# Minibinder swaps against an (S)-ureidoglycine aminohydrolase cupin domain-containing protein

The target was an (S)-ureidoglycine aminohydrolase cupin domain-containing protein from Pseudomonadota.

Target sequence: MTDASVSDISGIVDFAVATPELTHSKPAPDRLLAGTPEQKTRNFFSDSTGQFFAGTWESTPGKWRVRYAESEFCHILRGQVHIEDERGNGRTFQTGDSFVVPAGFIGTWHVKVPTLKLYAIFEAASK

Starting minibinder: RRVSWRGLSPRGRRRLRRSLRRRLRRYLILMRDSLSDAEQDAIEANIERLEEAGDGLTEAEEEEIEEFADENVR

A model of the two together, with the target as the first chain:
């Protein structure tokens, strides 16, 4: 039970029935640019190497700086976000949209309305 | 405090280093936006120590990294 085998059905993580810990957070003060966003994360899966994660994330409106060392797949289940790079070029993503923020991206996230997303995250090990 | 690195076999120390690395990486990756630049840099530096030096770390260095994690991550 404590070490579910990845080779059988019990190792599959079903988001509909799993009960991951709910983590509350907010952007660090030195990243925050606007609003008072409050975030909730439900991380449903972490692989044994600490490189792959999957779950849900939500935030109330706000804007903050981001710096990605990981690549992140996002699917917006509900809401709207605007993402800009350091040059001010950006894209708006909304309910039903999918995108990847690649490792190395630097810019801002601006959550326009309360937003909920599915995520999958990968970050390579140093070696 | 709960974990003593002294007296562990090389395999035991590798297991604890691996567990510590996973703990630091999980926190950094999931909470990155909630960390100041200085906090991120400190966590990243300790992950790099674990990943680059591996068996080359002394027991004292391993204890320092564990103490850092206990004080700075959840």
């Amino acid at each position: 039970m404590t070490d579910a085998s990845v080779s059988d059905i019990s190792g599959i993580v079903d988001f509909a029935v799993a009960t991951p810990e709910l983590t509350h957070s907010k952007p660090a003060p030195d990243r925050l640019l606007a609003g008072t966003p409050e975030q909730k994360t439900r991380n449903f899966f972490s692989d044994s190497t600490g490189q792959f994660f999957a779950g849900t994330w939500e935030s109330t409106p706000g804007k903050w700086r981001v710096r990605y060392a990981e690549s992140e797949f996002c699917h917006i289940l509900r809401g709207q976000v605007h993402i800009e790079d350091e040059r001010g070029n950006g894209r708006t993503f909304q309910t039903g949209d999918s995108f990847v923020v690649p490792a190395g991206f630097i810019g801002t996230w601006h959550v326009k309305v309360p937003t909920l997303k599915l995520y999958a995250i990968f970050e390579a090990a140093s070696k | 405090r709960r974990v003593s690195w002294r007296g562990l076999s090389p395999r035991g120390r590798r297991r604890l280093r691996r567990s510590l690395r996973r703990r630091l990486r999980r926190y950094l990756i999931l909470m990155r936006d909630s960390l100041s630049d200085a906090e991120q840099d400190a966590i990243e530096a300790n992950i790099e120590r674990l990943e680059e030096a591996g068996d080359g770390l002394t027991e004292a260095e391993e204890e320092e990294i564990e103490e850092f994690a206990d004080e700075n991550v959840r």

All structures and binding effects described here were computed rather than measured, so each is a prediction.

## L30Q and E52W

With L30Q and E52W in place, the binder was predicted to fall far short of the starting design, which remained the baseline. In the binder's first helix, L30 had rested against target N43, F53 and Y119, whereas Q30 only grazed target T41 and N43. In the second helix, position 52 traded contact with target K127 for S126. Taking a hydrophobic side chain off an aromatic patch was a likely cost, although the two swaps were not separated.

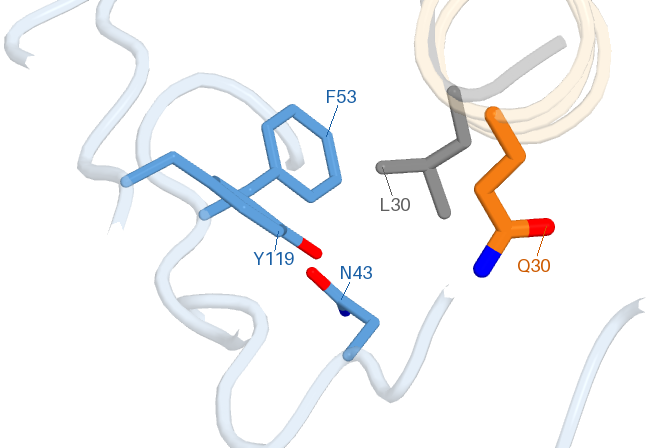
L30Q, with the old side chain in gray, the new one in orange, and target N43, F53 and Y119 in blue. Here and below, any dashes link polar atoms that lie close in one sampled model; a bond that most other predictions lack is treated as absent in the text.

## R25Y

The sequence containing R25Y was predicted to bind more loosely than the baseline and was dropped. The first-helix arginine had hydrogen-bonded to the backbone of target G50 and E123. Tyrosine lay against target E70 and E123 instead, while binder I29 lost its contact with target E123 and binder L30 lost target F53. A bulky, uncharged ring may have suited this acidic area poorly and disturbed the nearby packing.

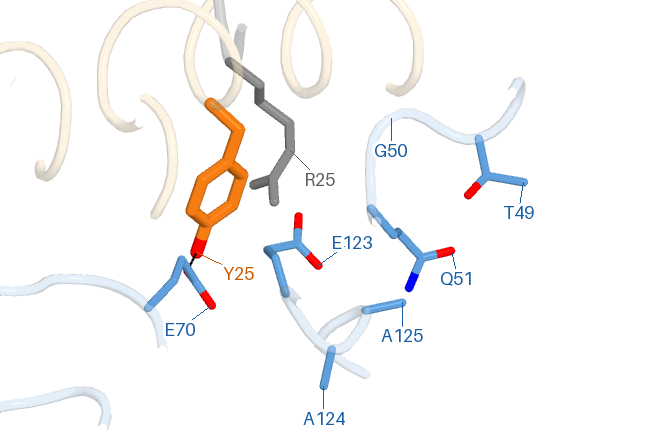
R25Y beside target G50, Q51, E70 and E123.

## L28A and S36T

The swaps were L28A and S36T, and the predicted effect was a tighter hold on the target. Both entered the baseline. Binder position 28, in the first helix, had no lasting target contact as either residue. In the following loop, S36 had only skimmed the target, but threonine, with its extra methyl group, settled against target D30. Binder R32 also gained packing and a hydrogen bond with target Y68, while binder R25 lost its bonds to the target backbone. Either swap could have supplied the benefit.

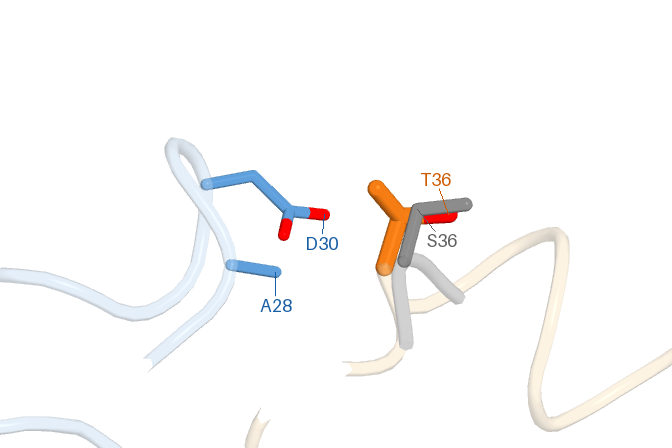
S36T with target A28 and D30.

## S34A and A53G

The binder was altered by S34A and A53G, which left its modelled grip about as it was. Neither was kept. S34, at the end of the first helix, had hydrogen-bonded to the backbone of target K26. Alanine lacks the hydroxyl and only brushed target S25 through A28. In the second helix, A53G removed a faint contact with target K127. Neither lost contact seemed to matter much.

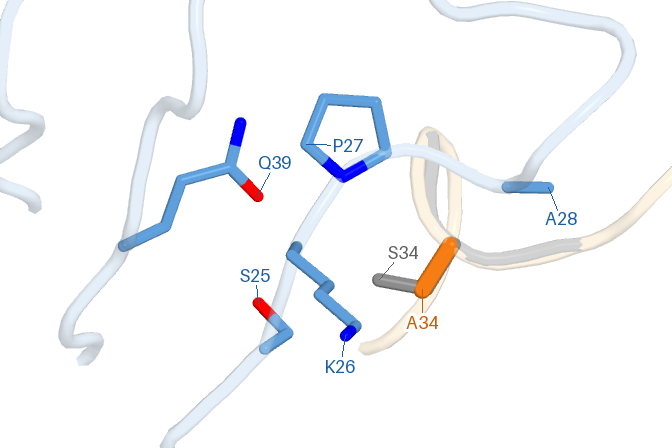
S34A alongside target S25, K26, P27 and A28.

## Q40V and E52R

Q40V with E52R was predicted to impair binding, so the baseline stood. In the second helix, binder Q40 had hydrogen-bonded to target R31 and R67. Valine, shorter and nonpolar, scarcely reached them. Binder position 52 lost its backbone hydrogen bond to target K127, and binder R32 lost its hydrogen bond to target Y68. These polar losses may have added up, but neither swap could be blamed alone.

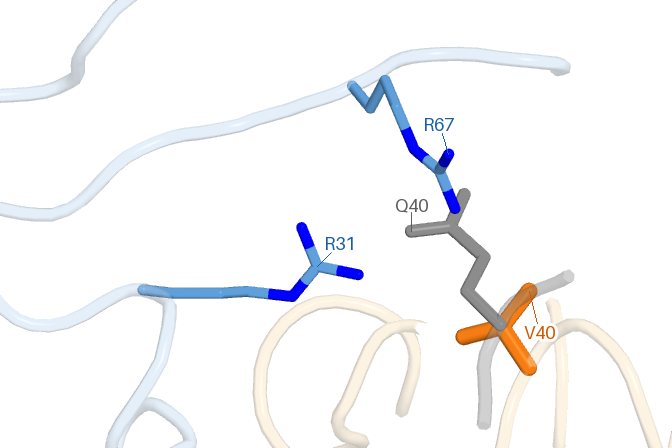
Q40V near target R31 and R67.

## R25K

With R25K in place, the binder appeared to match the baseline in predicted binding, and the swap was not adopted. Binder R25 had been lying against target Q51 and A125, while lysine made only glancing contacts there and around target E123. Set beside the tyrosine mutant, this suggested that a flexible, positive side chain mattered more than arginine's exact contacts.

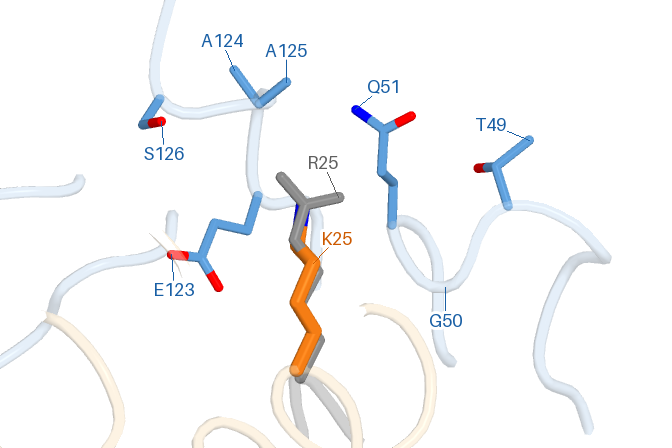
R25K among target G50, Q51, E123 and A125.

## S34A and E59P

The mutant containing S34A and E59P was computed to bind about as tightly as the baseline, which stayed in place. Binder A34 again gave up the hydrogen bond to the backbone of target K26. Position 59, in the binder's third helix, had no persistent target contact before or after. Proline often disrupts helices, but no net penalty showed here, and the serine's bond again looked dispensable.

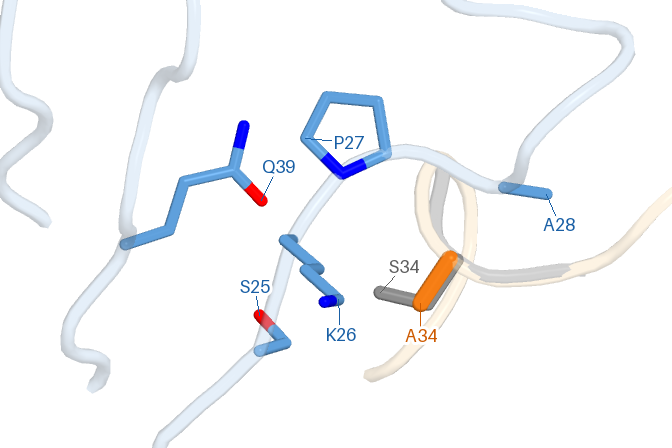
S34A with target S25 through A28 and Q39.

## Q40E and D41Y

This mutant combined Q40E and D41Y, and its predicted hold on the target was looser. It was set aside. Binder E40 formed salt bridges with target R31 and R67 in place of glutamine's hydrogen bonds and packing. Next to it, binder D41 had formed a salt bridge with target R67, whereas Y41 found no stable partner. Binder R32 also lost its hydrogen bond to target Y68. The new charge pairs apparently did not make up for these losses.

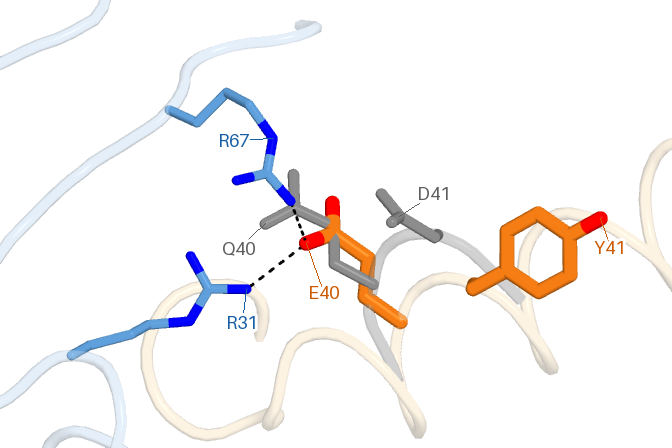
Q40E and D41Y with target R31 and R67.

## R26Q and I29A

The binder was altered by R26Q and I29A, and its predicted grip was thereby greatly loosened. Both swaps were discarded. In the baseline's first helix, R26 had leaned on target F53, and I29 had nestled among target F53, E70, I121 and E123. The mutant could not be placed reliably on the target, so its contacts were unknown. Shortening both side chains plausibly removed important packing around target F53, though their shares could not be told apart.

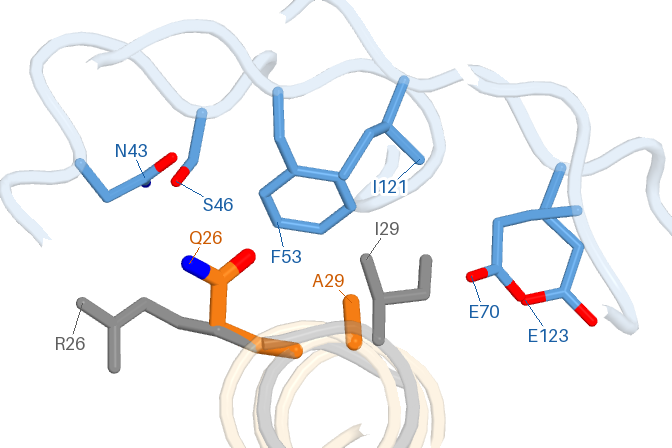
I29A and R26Q, with the mutant laid onto the earlier design's pose, near target F53, E70, I121 and E123.

## R21L

R21L was predicted to improve binding and joined the baseline. Neither arginine nor leucine at this first-helix position kept up any contact with the target. Nearby, binder R22 regained packing against target S48 and binder R25 gained a hydrogen bond to the backbone of target T49, but other contacts were lost. The contacts did not clearly explain the gain. One possibility was less charge repulsion within an arginine-rich helix.

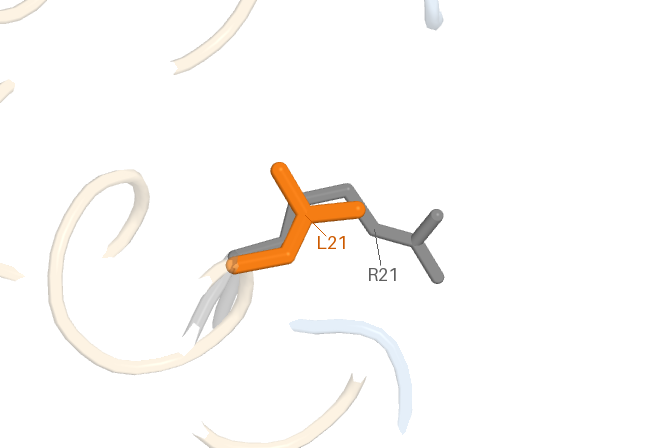
R21L, with no target residue close enough to be drawn.

## D37Q and E48Y

With D37Q and E48Y in its second helix, the binder was expected to bind about as well as the baseline, and neither swap was retained. Binder D37 had formed salt bridges with target R31, R65 and R67 while sitting near the like charge of target D30. Glutamine removed both attraction and repulsion, and hydrogen-bonded to target R67. Binder Y48 made fuller contact with target S126 than glutamate had. The gains and losses may have cancelled.

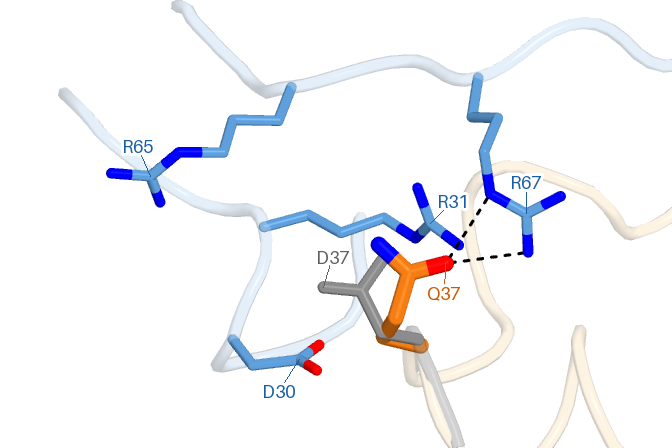
D37Q among target D30, R31, R65 and R67.

## R25L and D33M

The sequence containing R25L and D33M was predicted to bind far more loosely, leaving the baseline unchanged. Binder R25 had contacted target T49, G50 and Q51. Binder D33, late in the first helix, had lain against target W64 and hydrogen-bonded to it, while its backbone bonded to that of target A28. No dependable bound arrangement emerged for the mutant. Replacing two charged side chains with hydrophobic ones probably sacrificed polar anchoring, but neither swap was tried alone.

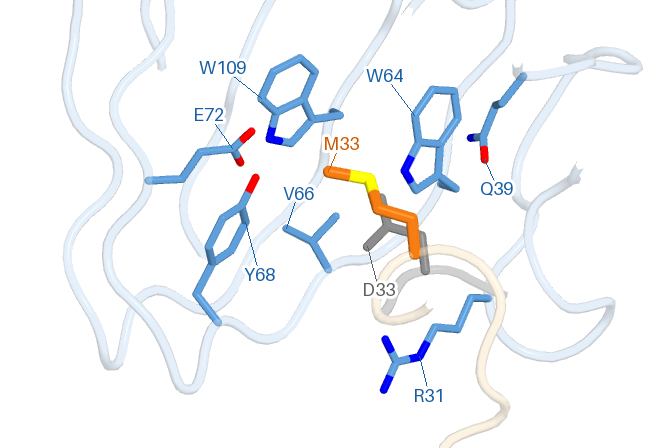
D33M with target R31, Q39, W64 and Y68.

## E44R and G56A

The swaps were E44R and G56A, and the modelled hold on the target became tighter. Both were carried forward. In the second helix, binder E44 had only grazed target R67 and A69, whereas arginine formed salt bridges with target E70 and E123. Binder I29 regained contact with target E123, although binder D37 and Q40 lost hydrogen bonds to the target's arginines. Binder loop position 56 had no regular target contact either way. Matching the acidic patch with a positive charge was the likelier explanation, though G56A may have contributed.

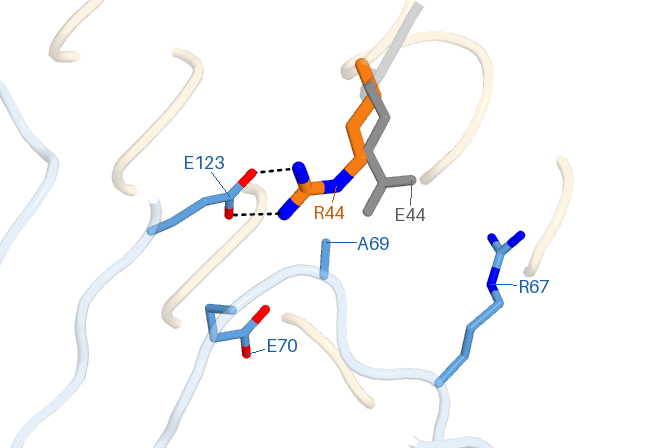
E44R beside target R67, A69, E70 and E123.

## R22Q and R44M

The binder was altered by R22Q and R44M, which loosened its computed grip, so the baseline kept both arginines. Binder R22 had rested on target S48 and T49 and hydrogen-bonded to the S48 backbone, while glutamine only skimmed that loop. Binder M44 lay against target A69 but could not form the salt bridges to target E70 and E123. The hydrogen bonds from binder D37 and Q40 returned, apparently without offsetting the combined losses.

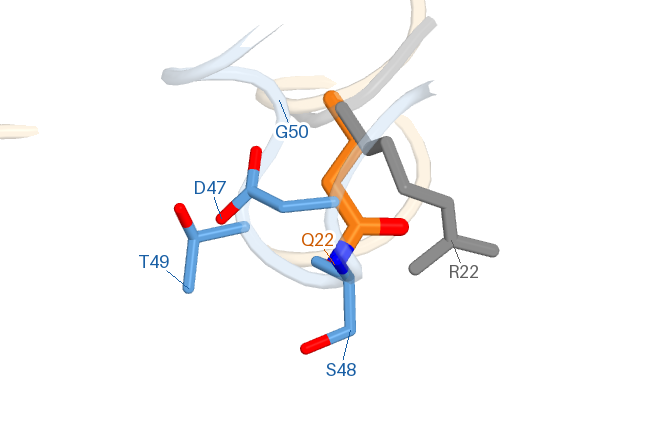
R22Q next to target D47, S48, T49 and G50.

## L35G and T36V

L35G with T36V was expected to impair binding and was not kept. Both binder loop positions held their contacts: G35 still bonded through its backbone to target R31, and V36 still sat against target D30. Elsewhere, binder I29 lost contact with target E123, while binder D33 and D37 gained contacts. These changes offered no clear explanation, although glycine may have made the loop too flexible.

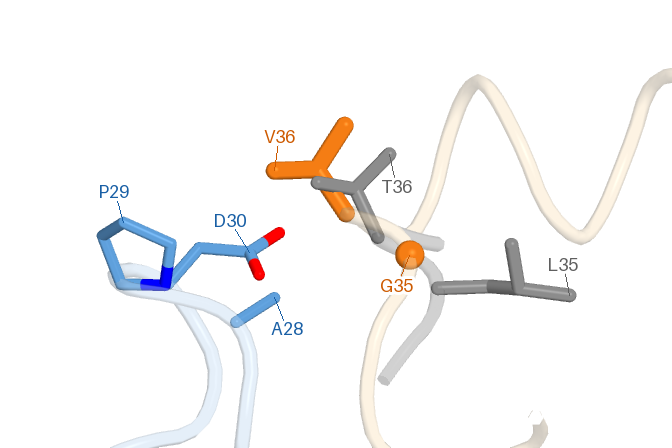
T36V and L35G near target A28, P29 and D30.

## R26L and E52R

With R26L and E52R in place, the binder was predicted to underperform the baseline, and the mutant was dropped. Binder L26 rested on target F53 as arginine had, and binder position 52 shifted from a faint contact with target S126 to one with K127. Binder R22 moved its hydrogen bonding from the backbone of target S48 to that of S46 and D47. The cause was unclear, but both mutants containing E52R fared worse, perhaps because it put a positive charge near target K127.

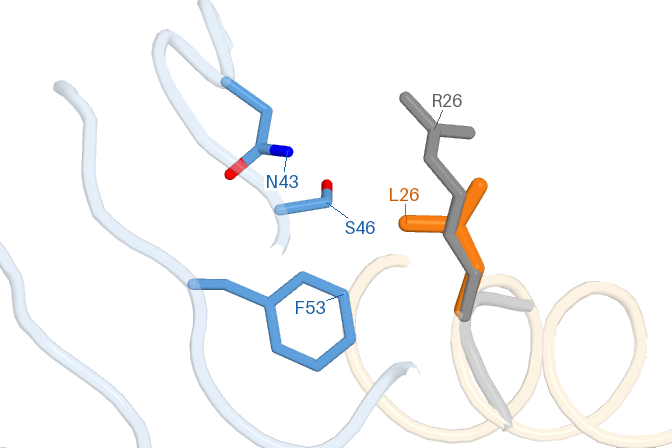
R26L with target N43, S46 and F53.

## The resulting design

The best design carried R21L, L28A, S36T, E44R and G56A, and was predicted to bind far better than the start, with a confidently modelled interface.

Final sequence: RRVSWRGLSPRGRRRLRRSLLRRLRRYAILMRDSLTDAEQDAIRANIERLEEAGDALTEAEEEEIEEFADENVR

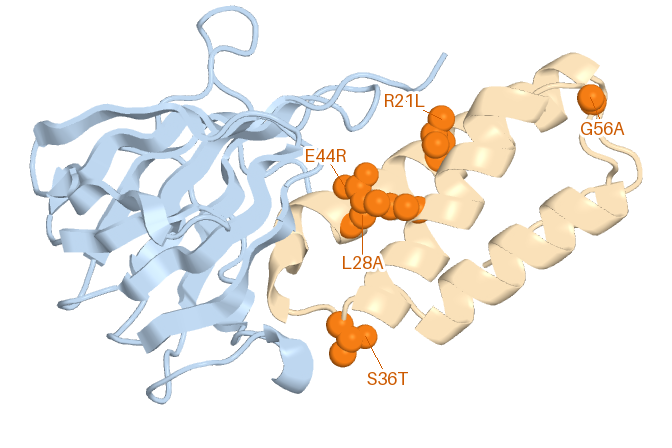
The whole final complex, with the target in pale blue, the binder in pale orange and the side chains that differ from the start as orange spheres.

## What this target wants from a binder

The predictions favored covering the patch around target F53 with hydrophobic side chains at binder I29 and L30, flanked by the long side chain of R26. They also favored a small, acidic D33 on the binder against target W64. Each of the largest losses altered at least one of these positions, always within a pair of swaps.

Around that core, the predictions favored complementary charge. Binder R32 and R44 met the acidic target residues E70, E72 and E123, while binder D37 and D41 met the basic patch of target R31 and R67. Along target S48 to Q51, the favored binder residues were arginine at 22 and either arginine or lysine at 25. Binder L21 was the only improvement isolated by a single swap, despite having no steady target contact. Binder A28, T36 and A56 arrived in favorable pairs, and the hydroxyl of binder S34 looked optional.

The predictions argued against tyrosine at binder position 25. With the caution due to paired swaps, they also argued against shrinking I29, making L30 polar, making D33 hydrophobic, removing the charge at binder positions 22, 26, 41 or 44, replacing Q40 with valine or glutamate, reversing the charge at 52, or combining glycine at 35 with valine at 36.